# Side-chain swaps in a minibinder for shikimate kinase

The target was shikimate kinase from Paenibacillaceae.

Target sequence: MKGRNVVLIGPMGTGKSTVGKALAEKLGWTFIDTDAVIEKKAGATIPAIFAQQGEPAFRSLESETIVEALQGEQRIVSTGGGAVLAEQNRDAMKAGGFVVALRATEETIISRVGNDDNRPLLQGNAAERVRRLLEERKHAYDFADAMVDTTDKPVEDIVEWIASRLPGGEA

Starting binder: GLDLEAFKAMTVEEQIREYFRRLQKYVKNPDRGMIDLIAMAEVIKDSEALRKSLARRQFERVYRWLLSQ

Structure prediction before any mutation:
């Protein structure tokens, strides 16, 4: 049943963790961050996994973790930004839950990922790299069941919107 | 915040350690800090000393992960 779990996807800076925790609290559900689960299962940080074992090992662990998280119910599952790039992960997300893509304007994402005291860097090569990443991924989240723009919206409003869209909300 | 001038003054090994330290915090809150991390990574990537560092392959792998976010 699609409404048994919610999967939150979206690029960096869209608020997946903040929204996910608030949604879990509203519904009385469990919040699961797959990156945190990966680190716990591996006994190592994600940078260490990548550094020592490489990307294929990390992506395999990521896929396993997504499948396992979605075997349960009443879970809000947040994934790393790159998880959606693998077809098997997209398939598992759609089979295991109601997939909600969070989005925001490019300007809002850049502002969030840059911190306030990094204003000069918002005009430089690092910010331009982030803009290119966002452009490359503009369609990566189109498989979602629903999309919500988080620009200038209180977390409470975003959570209410998602909750109102859950399949089986009449029950 | 990031003091980019202080960071540039570090050795490449010190830079890589500081970069990895911040990455661990970033994983816990990925909505913040990505621009700082990319700026740090570009300083390290452009360093002549990186080409000779034993950590070069590990740095390149982790930077690829960051860009996959």
């Amino acid at each position: 049943m699609k409404g048994r779990n919610v999967v939150l996807i979206g690029p960096m800076g869209t608020g997946k963790s903040t929204v996910g925790k608030a949604l879990a609290e509203k519904l009385g559900w469990t919040f699961i961050d797959t990156d945190a689960v990966i680190e716990k299962k591996a006994g190592a940080t994600i940078p260490a996994i990548f550094a020592q074992q490489g990307e294929p090992a990390f992506r395999s662990l990521e896929s396993e973790t997504i499948v396992e998280a979605l075997q349960g119910e009443q879970r809000i599952v947040s994934t790393g930004g790159g998880a959606v790039l693998a077809e098997q992960n997209r398939d598992a997300m759609k089979a295991g839950g109601f997939v909600v893509a969070l989005r925001a304007t490019e300007e809002t994402i850049i502002s969030r990922v840059g911190n306030d005291d990094n204003r000069p860097l918002l005009q430089g090569n690092a910010a331009e790299r982030v803009r290119r990443l966002l452009e490359e991924r503009k369609h990566a989240y189109d498989f979602a069941d629903a999309m919500v723009d988080t620009t200038d919206k209180p977390v409470e409003d975003i959570v209410e919107w998602i909750a109102s869209r859950l399949p089986g909300g009449e029950a | 915040g990031l003091d980019l001038e202080a960071f540039k003054a570090m050795t490449v090994e010190e830079q890589i350690r500081e970069y990895f330290r911040r990455l661990q915090k970033y994983v816990k809150n990925p909505d913040r800090g990505m621009i700082d991390l990319i700026a740090m990574a570009e300083v390290i990537k452009d360093s002549e000393a990186l080409r000779k560092s034993l950590a070069r392959r590990q740095f390149e792998r982790v930077y690829r992960w960051l860009l996959s976010q």

Every structure and effect reported here rests on a computer model's assessment of the interface, not on measurement.

## L2D and E42D

The binder's Leu2, in a loop, grazed the target's Asn118 and Leu121, while Glu42 in helix 3 formed a salt bridge with target Arg129. Shortening or charging them to aspartate made the modelled interface deteriorate sharply. The mutant could not be placed reliably, so neither swap could be singled out, although aspartate may have been too short to reach the arginine.

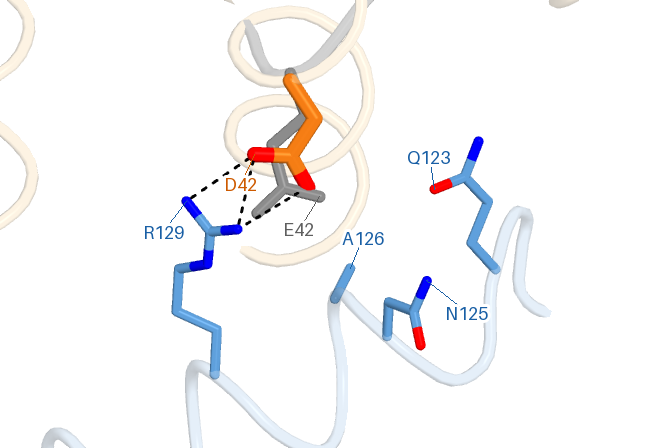
E42D near target Asn125, Ala126 and Arg129, with the old side chain gray, the new one orange and target residues blue. These views use one predicted model apiece and draw its polar contacts as dashes; the text follows the consensus of the predictions, so the two can differ.

## R32P and L67A

Binder loop residue Arg32 lay loosely against target Arg112, Val113 and Asn115. Leu67 in helix 5 packed against target Arg129 and Leu133, and its backbone hydrogen-bonded to Arg137. Predicted affinity decreased greatly, and no dependable complex emerged. Proline may have constrained the loop, or alanine may have left too little nonpolar surface.

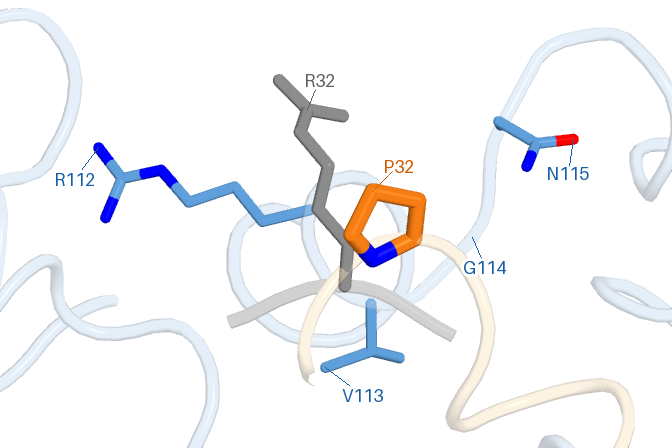
R32P beside target Arg112, Val113, Gly114 and Asn115.

## I38S, A39M and S68V

In binder helix 3, Ile38 rested on target Ala126 and Arg129, and Ala39 on Leu121. Binder Ser68 hydrogen-bonded to target Arg59 and, through its backbone, to Gly82 and Arg137. The modelled interface deteriorated severely, leaving the binder's position uncertain. Lost packing, crowding by methionine and removal of the serine hydroxyl were all plausible causes.

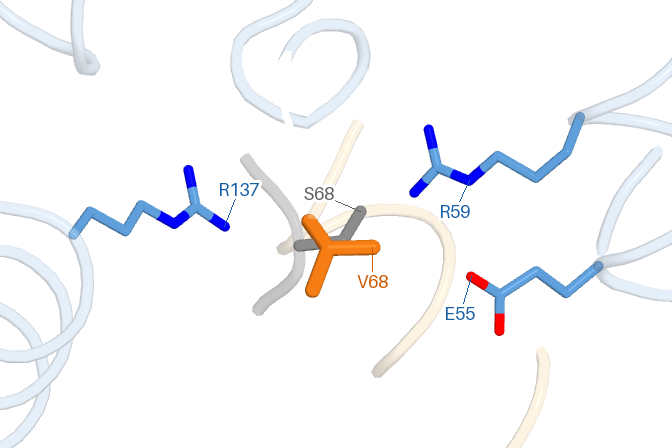
S68V, laid onto the earlier design's pose, with target Glu55, Arg59 and Arg137.

## F20M, M34Y and W65Y

The binder's Phe20 in helix 2 touched target Ala51, and Trp65 in helix 5 covered Ile46 and Phe50. Met34 in binder helix 3 lay against target Met12 and Val113, with a backbone hydrogen bond to the latter. Predicted affinity increased, and this mutant became the working design.

Tyr34 kept the methionine's contacts and also reached target Val130 and Leu133. Met20 met target Pro47 instead of Ala51, while Tyr65 retained the tryptophan's partners. Fuller coverage of the hydrophobic patch by Tyr34 was a likely contributor, though the swaps were not tested separately.

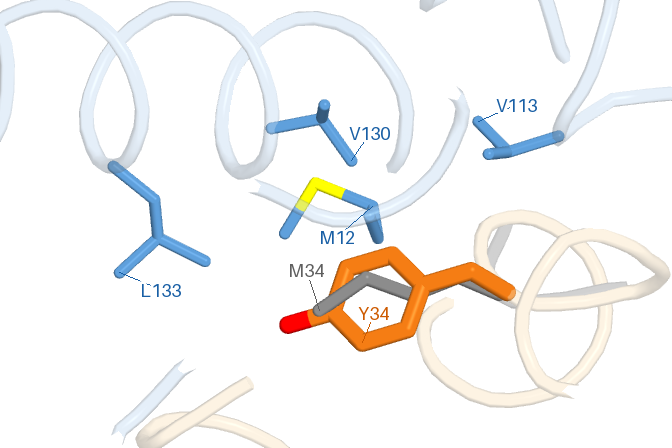
M34Y among target Met12, Val113, Val130 and Leu133.

## V62S and Q69R

Val62 in binder helix 5 packed against target Pro47 and Ala51, and the terminal Gln69 made a backbone hydrogen bond to target Arg137. With these swaps the modelled interface deteriorated. Ser62 had no lasting target contact, and binder Ser68 lost its bond to target Arg59. Arg69 added backbone bonds to target Gly81 and Gly82, which apparently did not compensate.

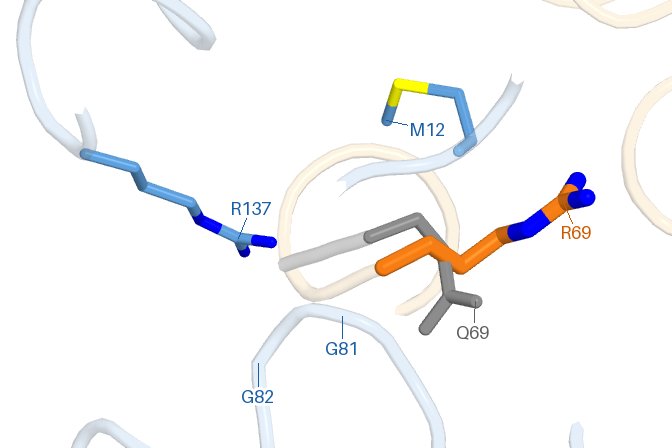
Q69R near target Met12, Gly81, Gly82 and Arg137.

## G1K, V27W and Y65F

The binder's Gly1 skimmed target Asp117 and Asn118. Val27 in binder helix 2 sat on target Ile46 and Pro47, and Tyr65 on Ile46 and Phe50. Predicted affinity was essentially unchanged, and the working design was retained.

Trp27 reached further, to target Asp35, Glu39 and Thr45, and hydrogen-bonded to Glu39. Phe65 added target Pro47, while Lys1 remained peripheral. Binder Met20 and Gln24 lost their packing, however, which may have cancelled the gains.

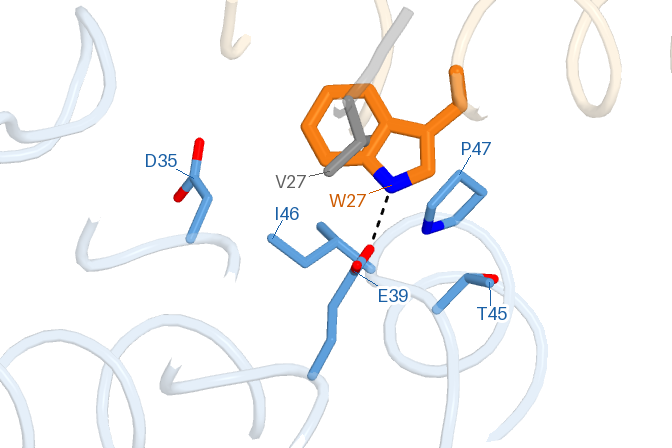
V27W with target Asp35, Glu39, Thr45, Ile46 and Pro47.

## Y34Q and A39Q

Binder Tyr34 spanned target Met12, Val113, Val130 and Leu133, and the nearby Ala39 touched target Leu121. A large decrease in predicted affinity followed. Gln34 no longer reached Val130 or Leu133, and Gln39 left Leu121, only brushing target Ala126. Polar amides probably suited these nonpolar surfaces poorly.

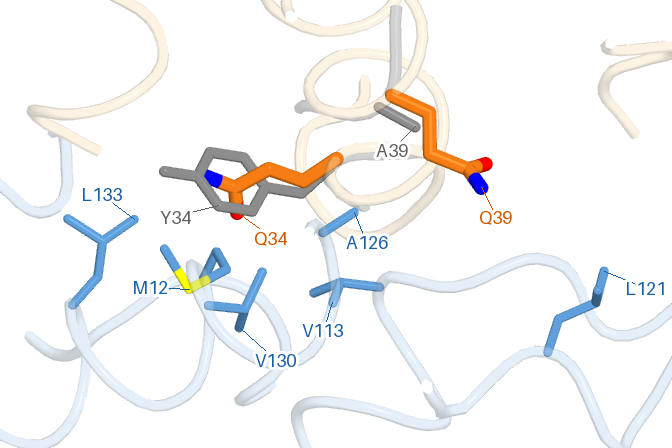
Y34Q and A39Q with target Met12, Val113, Leu121, Ala126, Val130 and Leu133.

## V27I, I35T and L67V

Ile35 in binder helix 3 nestled among target Ile110, Val113, Gly114 and Ala127, with a backbone bond to Val113. Binder Val27 contacted target Ile46 and Pro47, while Leu67 packed on Arg129 and bonded through its backbone to Arg137. The modelled interface deteriorated markedly.

Ile27 kept the same partners. Thr35 hydrogen-bonded to the Val113 backbone but lost Ile110 and Ala127, and Val67 was left nearly out of contact. The smaller side chains at 35 and 67 had probably surrendered useful packing.

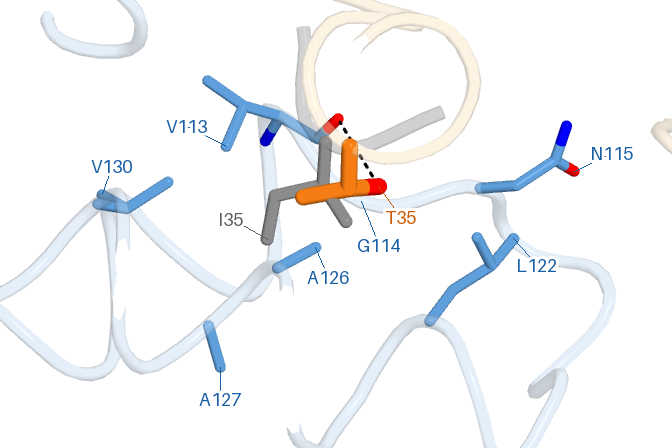
I35T near target Val113, Gly114, Ala126, Ala127 and Val130.

## Q58Y, R61F and L67K

All three swaps lay in binder helix 5. Gln58 touched target Ala51; Arg61 lay across Phe50 and Ala51 and hydrogen-bonded to the Ala51 backbone; Leu67 contacted Arg129 and Arg137. Predicted affinity decreased steeply, with no trustworthy binding arrangement. Phenylalanine could not supply the arginine's side-chain hydrogen bond, and lysine may have been repelled by the target's arginines.

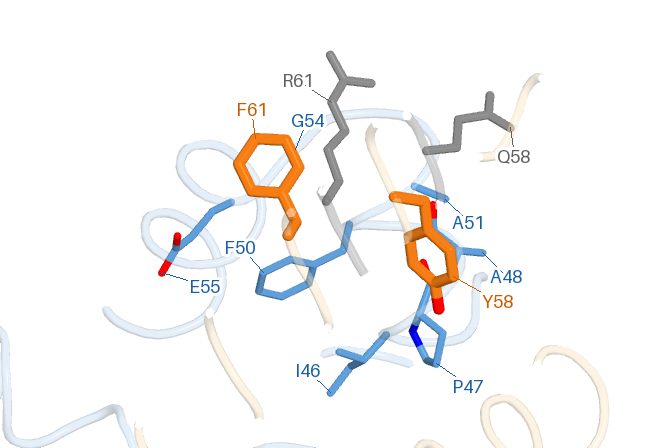
R61F and Q58Y, laid onto the earlier design's pose, near target Pro47, Phe50, Ala51 and Glu55.

## Q24E and V62A

Gln24 in binder helix 2 packed against target Thr45 and Pro47, and binder Val62 against Pro47 and Ala51. The modelled interface improved, and both swaps were carried into the working design.

Glu24 preserved the packing and gained a hydrogen bond to Thr45, plausibly because a carboxylate is a strong acceptor. Ala62 merely grazed target Phe50, while binder Arg64 came to rest on that ring. Valine's contacts were thus dispensable here, so their loss alone may not have explained the earlier serine mutant. The gain could not be assigned to either swap.

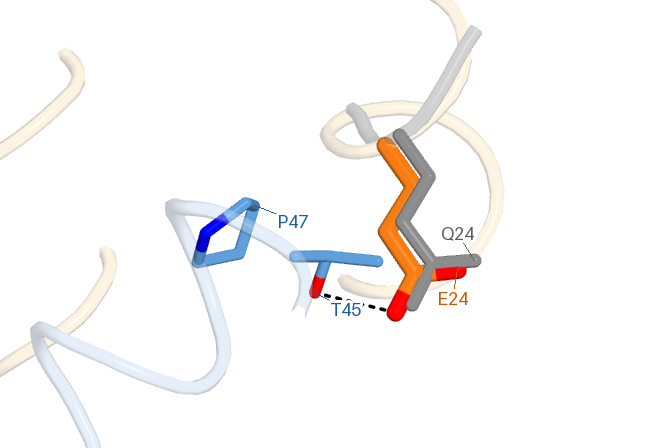
Q24E beside target Thr45 and Pro47.

## D31T and R32Q

In the loop before binder helix 3, Asp31 touched target Gly13 and hydrogen-bonded to the backbone of Gly13 and Gly15. Its neighbor Arg32 lightly contacted target Arg112, Val113 and Gly114. Predicted affinity decreased. Thr31 lost both bonds and only skimmed Arg112, whereas Gln32 stayed marginal. Glycine-rich kinase loops of this kind typically cradle phosphate with their backbone amides, which probably made a carboxylate the better partner.

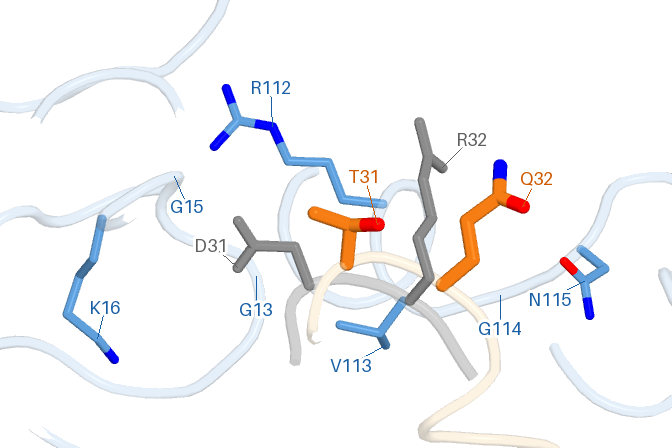
D31T and R32Q near target Gly13, Gly15, Lys16, Arg112 and Val113.

## I35E and S68A

Binder Ile35 now contacted target Ile110, Val113, Gly114, Leu121, Ala127 and Val130. Binder Ser68 still bonded to target Arg59, Gly82 and Arg137. The result was a severe deterioration of the modelled interface.

Glu35 gained a bond to the target's Asn115 backbone but gave up Ile110, Ala127 and Val130. Ala68 held Arg59 and Arg137 through its backbone and lost Gly82. As with threonine, a polar residue at 35 seemed ill suited to the hydrophobic pocket, though the missing serine hydroxyl may also have mattered.

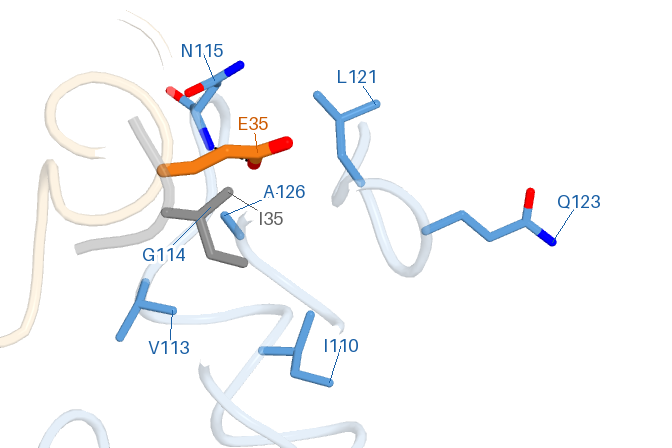
I35E with target Ile110, Val113, Gly114, Asn115, Leu121 and Ala126.

## M20Q and D31L

The binder's Met20 leaned on target Pro47, and Asp31 held the backbone of target Gly13 and Gly15. Predicted affinity decreased substantially. Gln20 found no stable partner, and Leu31 packed on target Arg112 instead of the glycine loop. Binder Glu24 also lost its packing. Removal of the aspartate's bonds, combined with a loosened helix 2, was the likely cause.

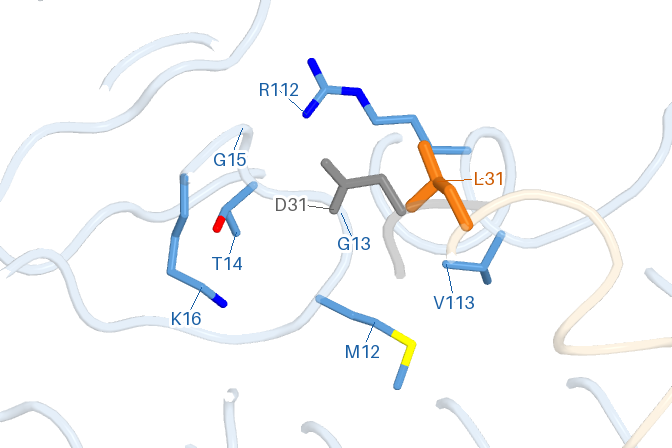
D31L near target Gly13, Thr14, Gly15, Lys16 and Arg112.

## L23I, E24D and Y34F

In binder helix 2, Leu23 touched target Pro47, and Glu24 packed on Thr45 and Pro47 while hydrogen-bonding to Thr45. Binder Tyr34 covered target Met12, Val113, Val130 and Leu133. The modelled interface deteriorated greatly.

Ile23 and Phe34 kept their predecessors' partners, so the contacts revealed no cost for either, although a role for the tyrosine hydroxyl remained possible. Asp24 lost the hydrogen bond and most of its packing, suggesting that the charge needed glutamate's reach.

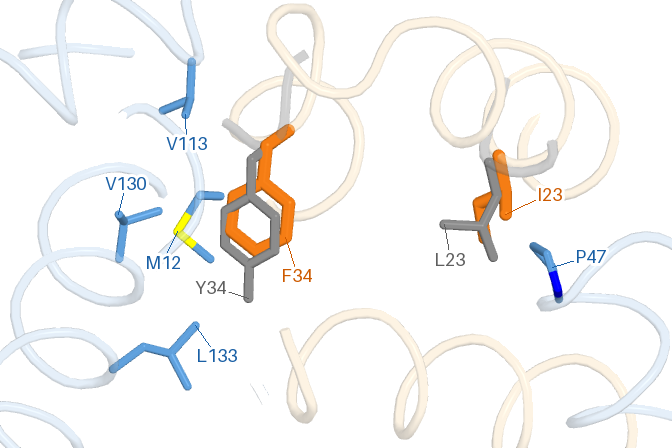
Y34F and L23I with target Met12, Pro47, Val113, Val130 and Leu133.

## V27Y, Y63W and R64W

Binder Val27 rested on target Ile46 and Pro47. In binder helix 5, Tyr63 brushed target Arg129, while Arg64 packed on Phe50 and formed a salt bridge with Glu55. Predicted affinity decreased sharply, and the model settled on no reliable complex. Since an earlier mutant had accommodated tryptophan at 27, bulk there was an unconvincing explanation. The lost salt bridge or crowding in helix 5 seemed likelier.

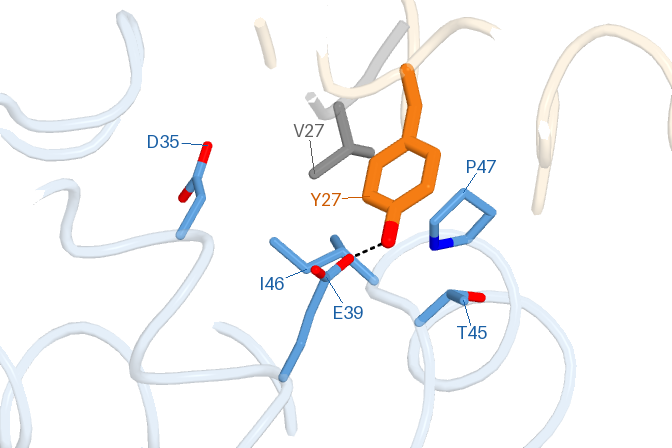
V27Y near target Asp35, Glu39, Thr45, Ile46 and Pro47.

## E24R, R32Q and R64I

These swaps replaced the binder's Glu24, bonded to target Thr45; Arg32, loosely touching Arg112 through Gly114; and Arg64, paired with Glu55 and packed on Phe50. The modelled interface deteriorated by a wide margin.

Arg24 kept its packing without the hydrogen bond, Ile64 touched Phe50 and Glu55 without a salt bridge, and Gln32 remained peripheral. Binder Asp31 also lost its bond to target Gly15. Packing apparently could not substitute for these polar interactions.

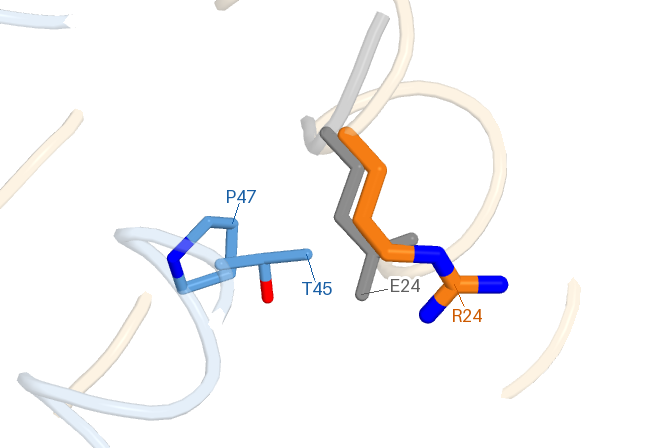
E24R beside target Thr45 and Pro47.

## L23F, K28M and Y34V

Binder Leu23 contacted target Pro47, and Lys28 in the same helix formed a salt bridge with target Glu39. Binder Tyr34 filled the patch around target Met12 and Leu133. Predicted affinity decreased drastically, and the binder's placement was unresolved. Methionine could not form the salt bridge, valine was probably too short for the patch, and phenylalanine may have crowded Pro47.

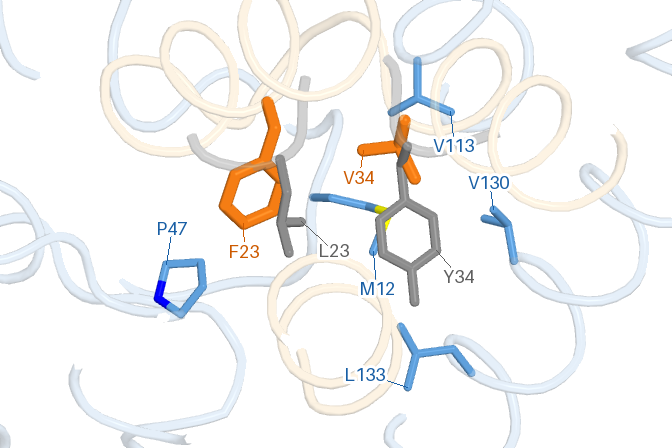
Y34V and L23F with target Met12, Pro47, Val113, Val130 and Leu133.

## What the predictions favored

The best design combined F20M, M34Y and W65Y with Q24E and V62A. Its interface was modelled with confidence, and its predicted affinity was far above that of the starting binder.

Final binder: GLDLEAFKAMTVEEQIREYMRRLEKYVKNPDRGYIDLIAMAEVIKDSEALRKSLARRQFERAYRYLLSQ

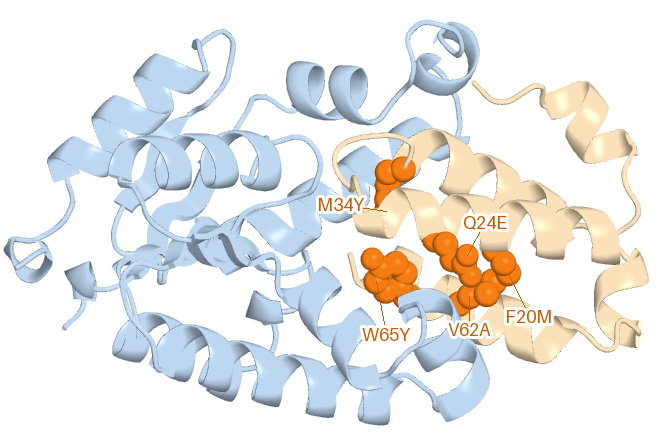
The final complex, with the target pale blue, the binder pale orange and side chains that differ from the start as orange spheres.

Because swaps were always combined, individual preferences remained inferences. The predictions favored tyrosine at binder position 34, reaching from target Met12 to Leu133, and isoleucine at 35, in the pocket around Ile110 and Ala127. Both also bonded to the Val113 backbone. The target's Ile46, Pro47 and Phe50 suited nonpolar side chains at binder positions 20, 23 and 27 and an aromatic ring at 65, while alanine sufficed at 62.

Around this packing, the predictions favored matched polar partners: binder Glu24 for target Thr45, Lys28 for Glu39, Asp31 for the Gly13 and Gly15 backbone, Arg61 for the Ala51 backbone, Arg64 for Glu55 and Ser68 for Arg59. They disfavored mutants that removed these pairings, placed glutamine or valine at 34, put polar residues at 35, enlarged Ala39 or replaced Leu67. Additional contacts did not by themselves raise predicted affinity when established ones were lost.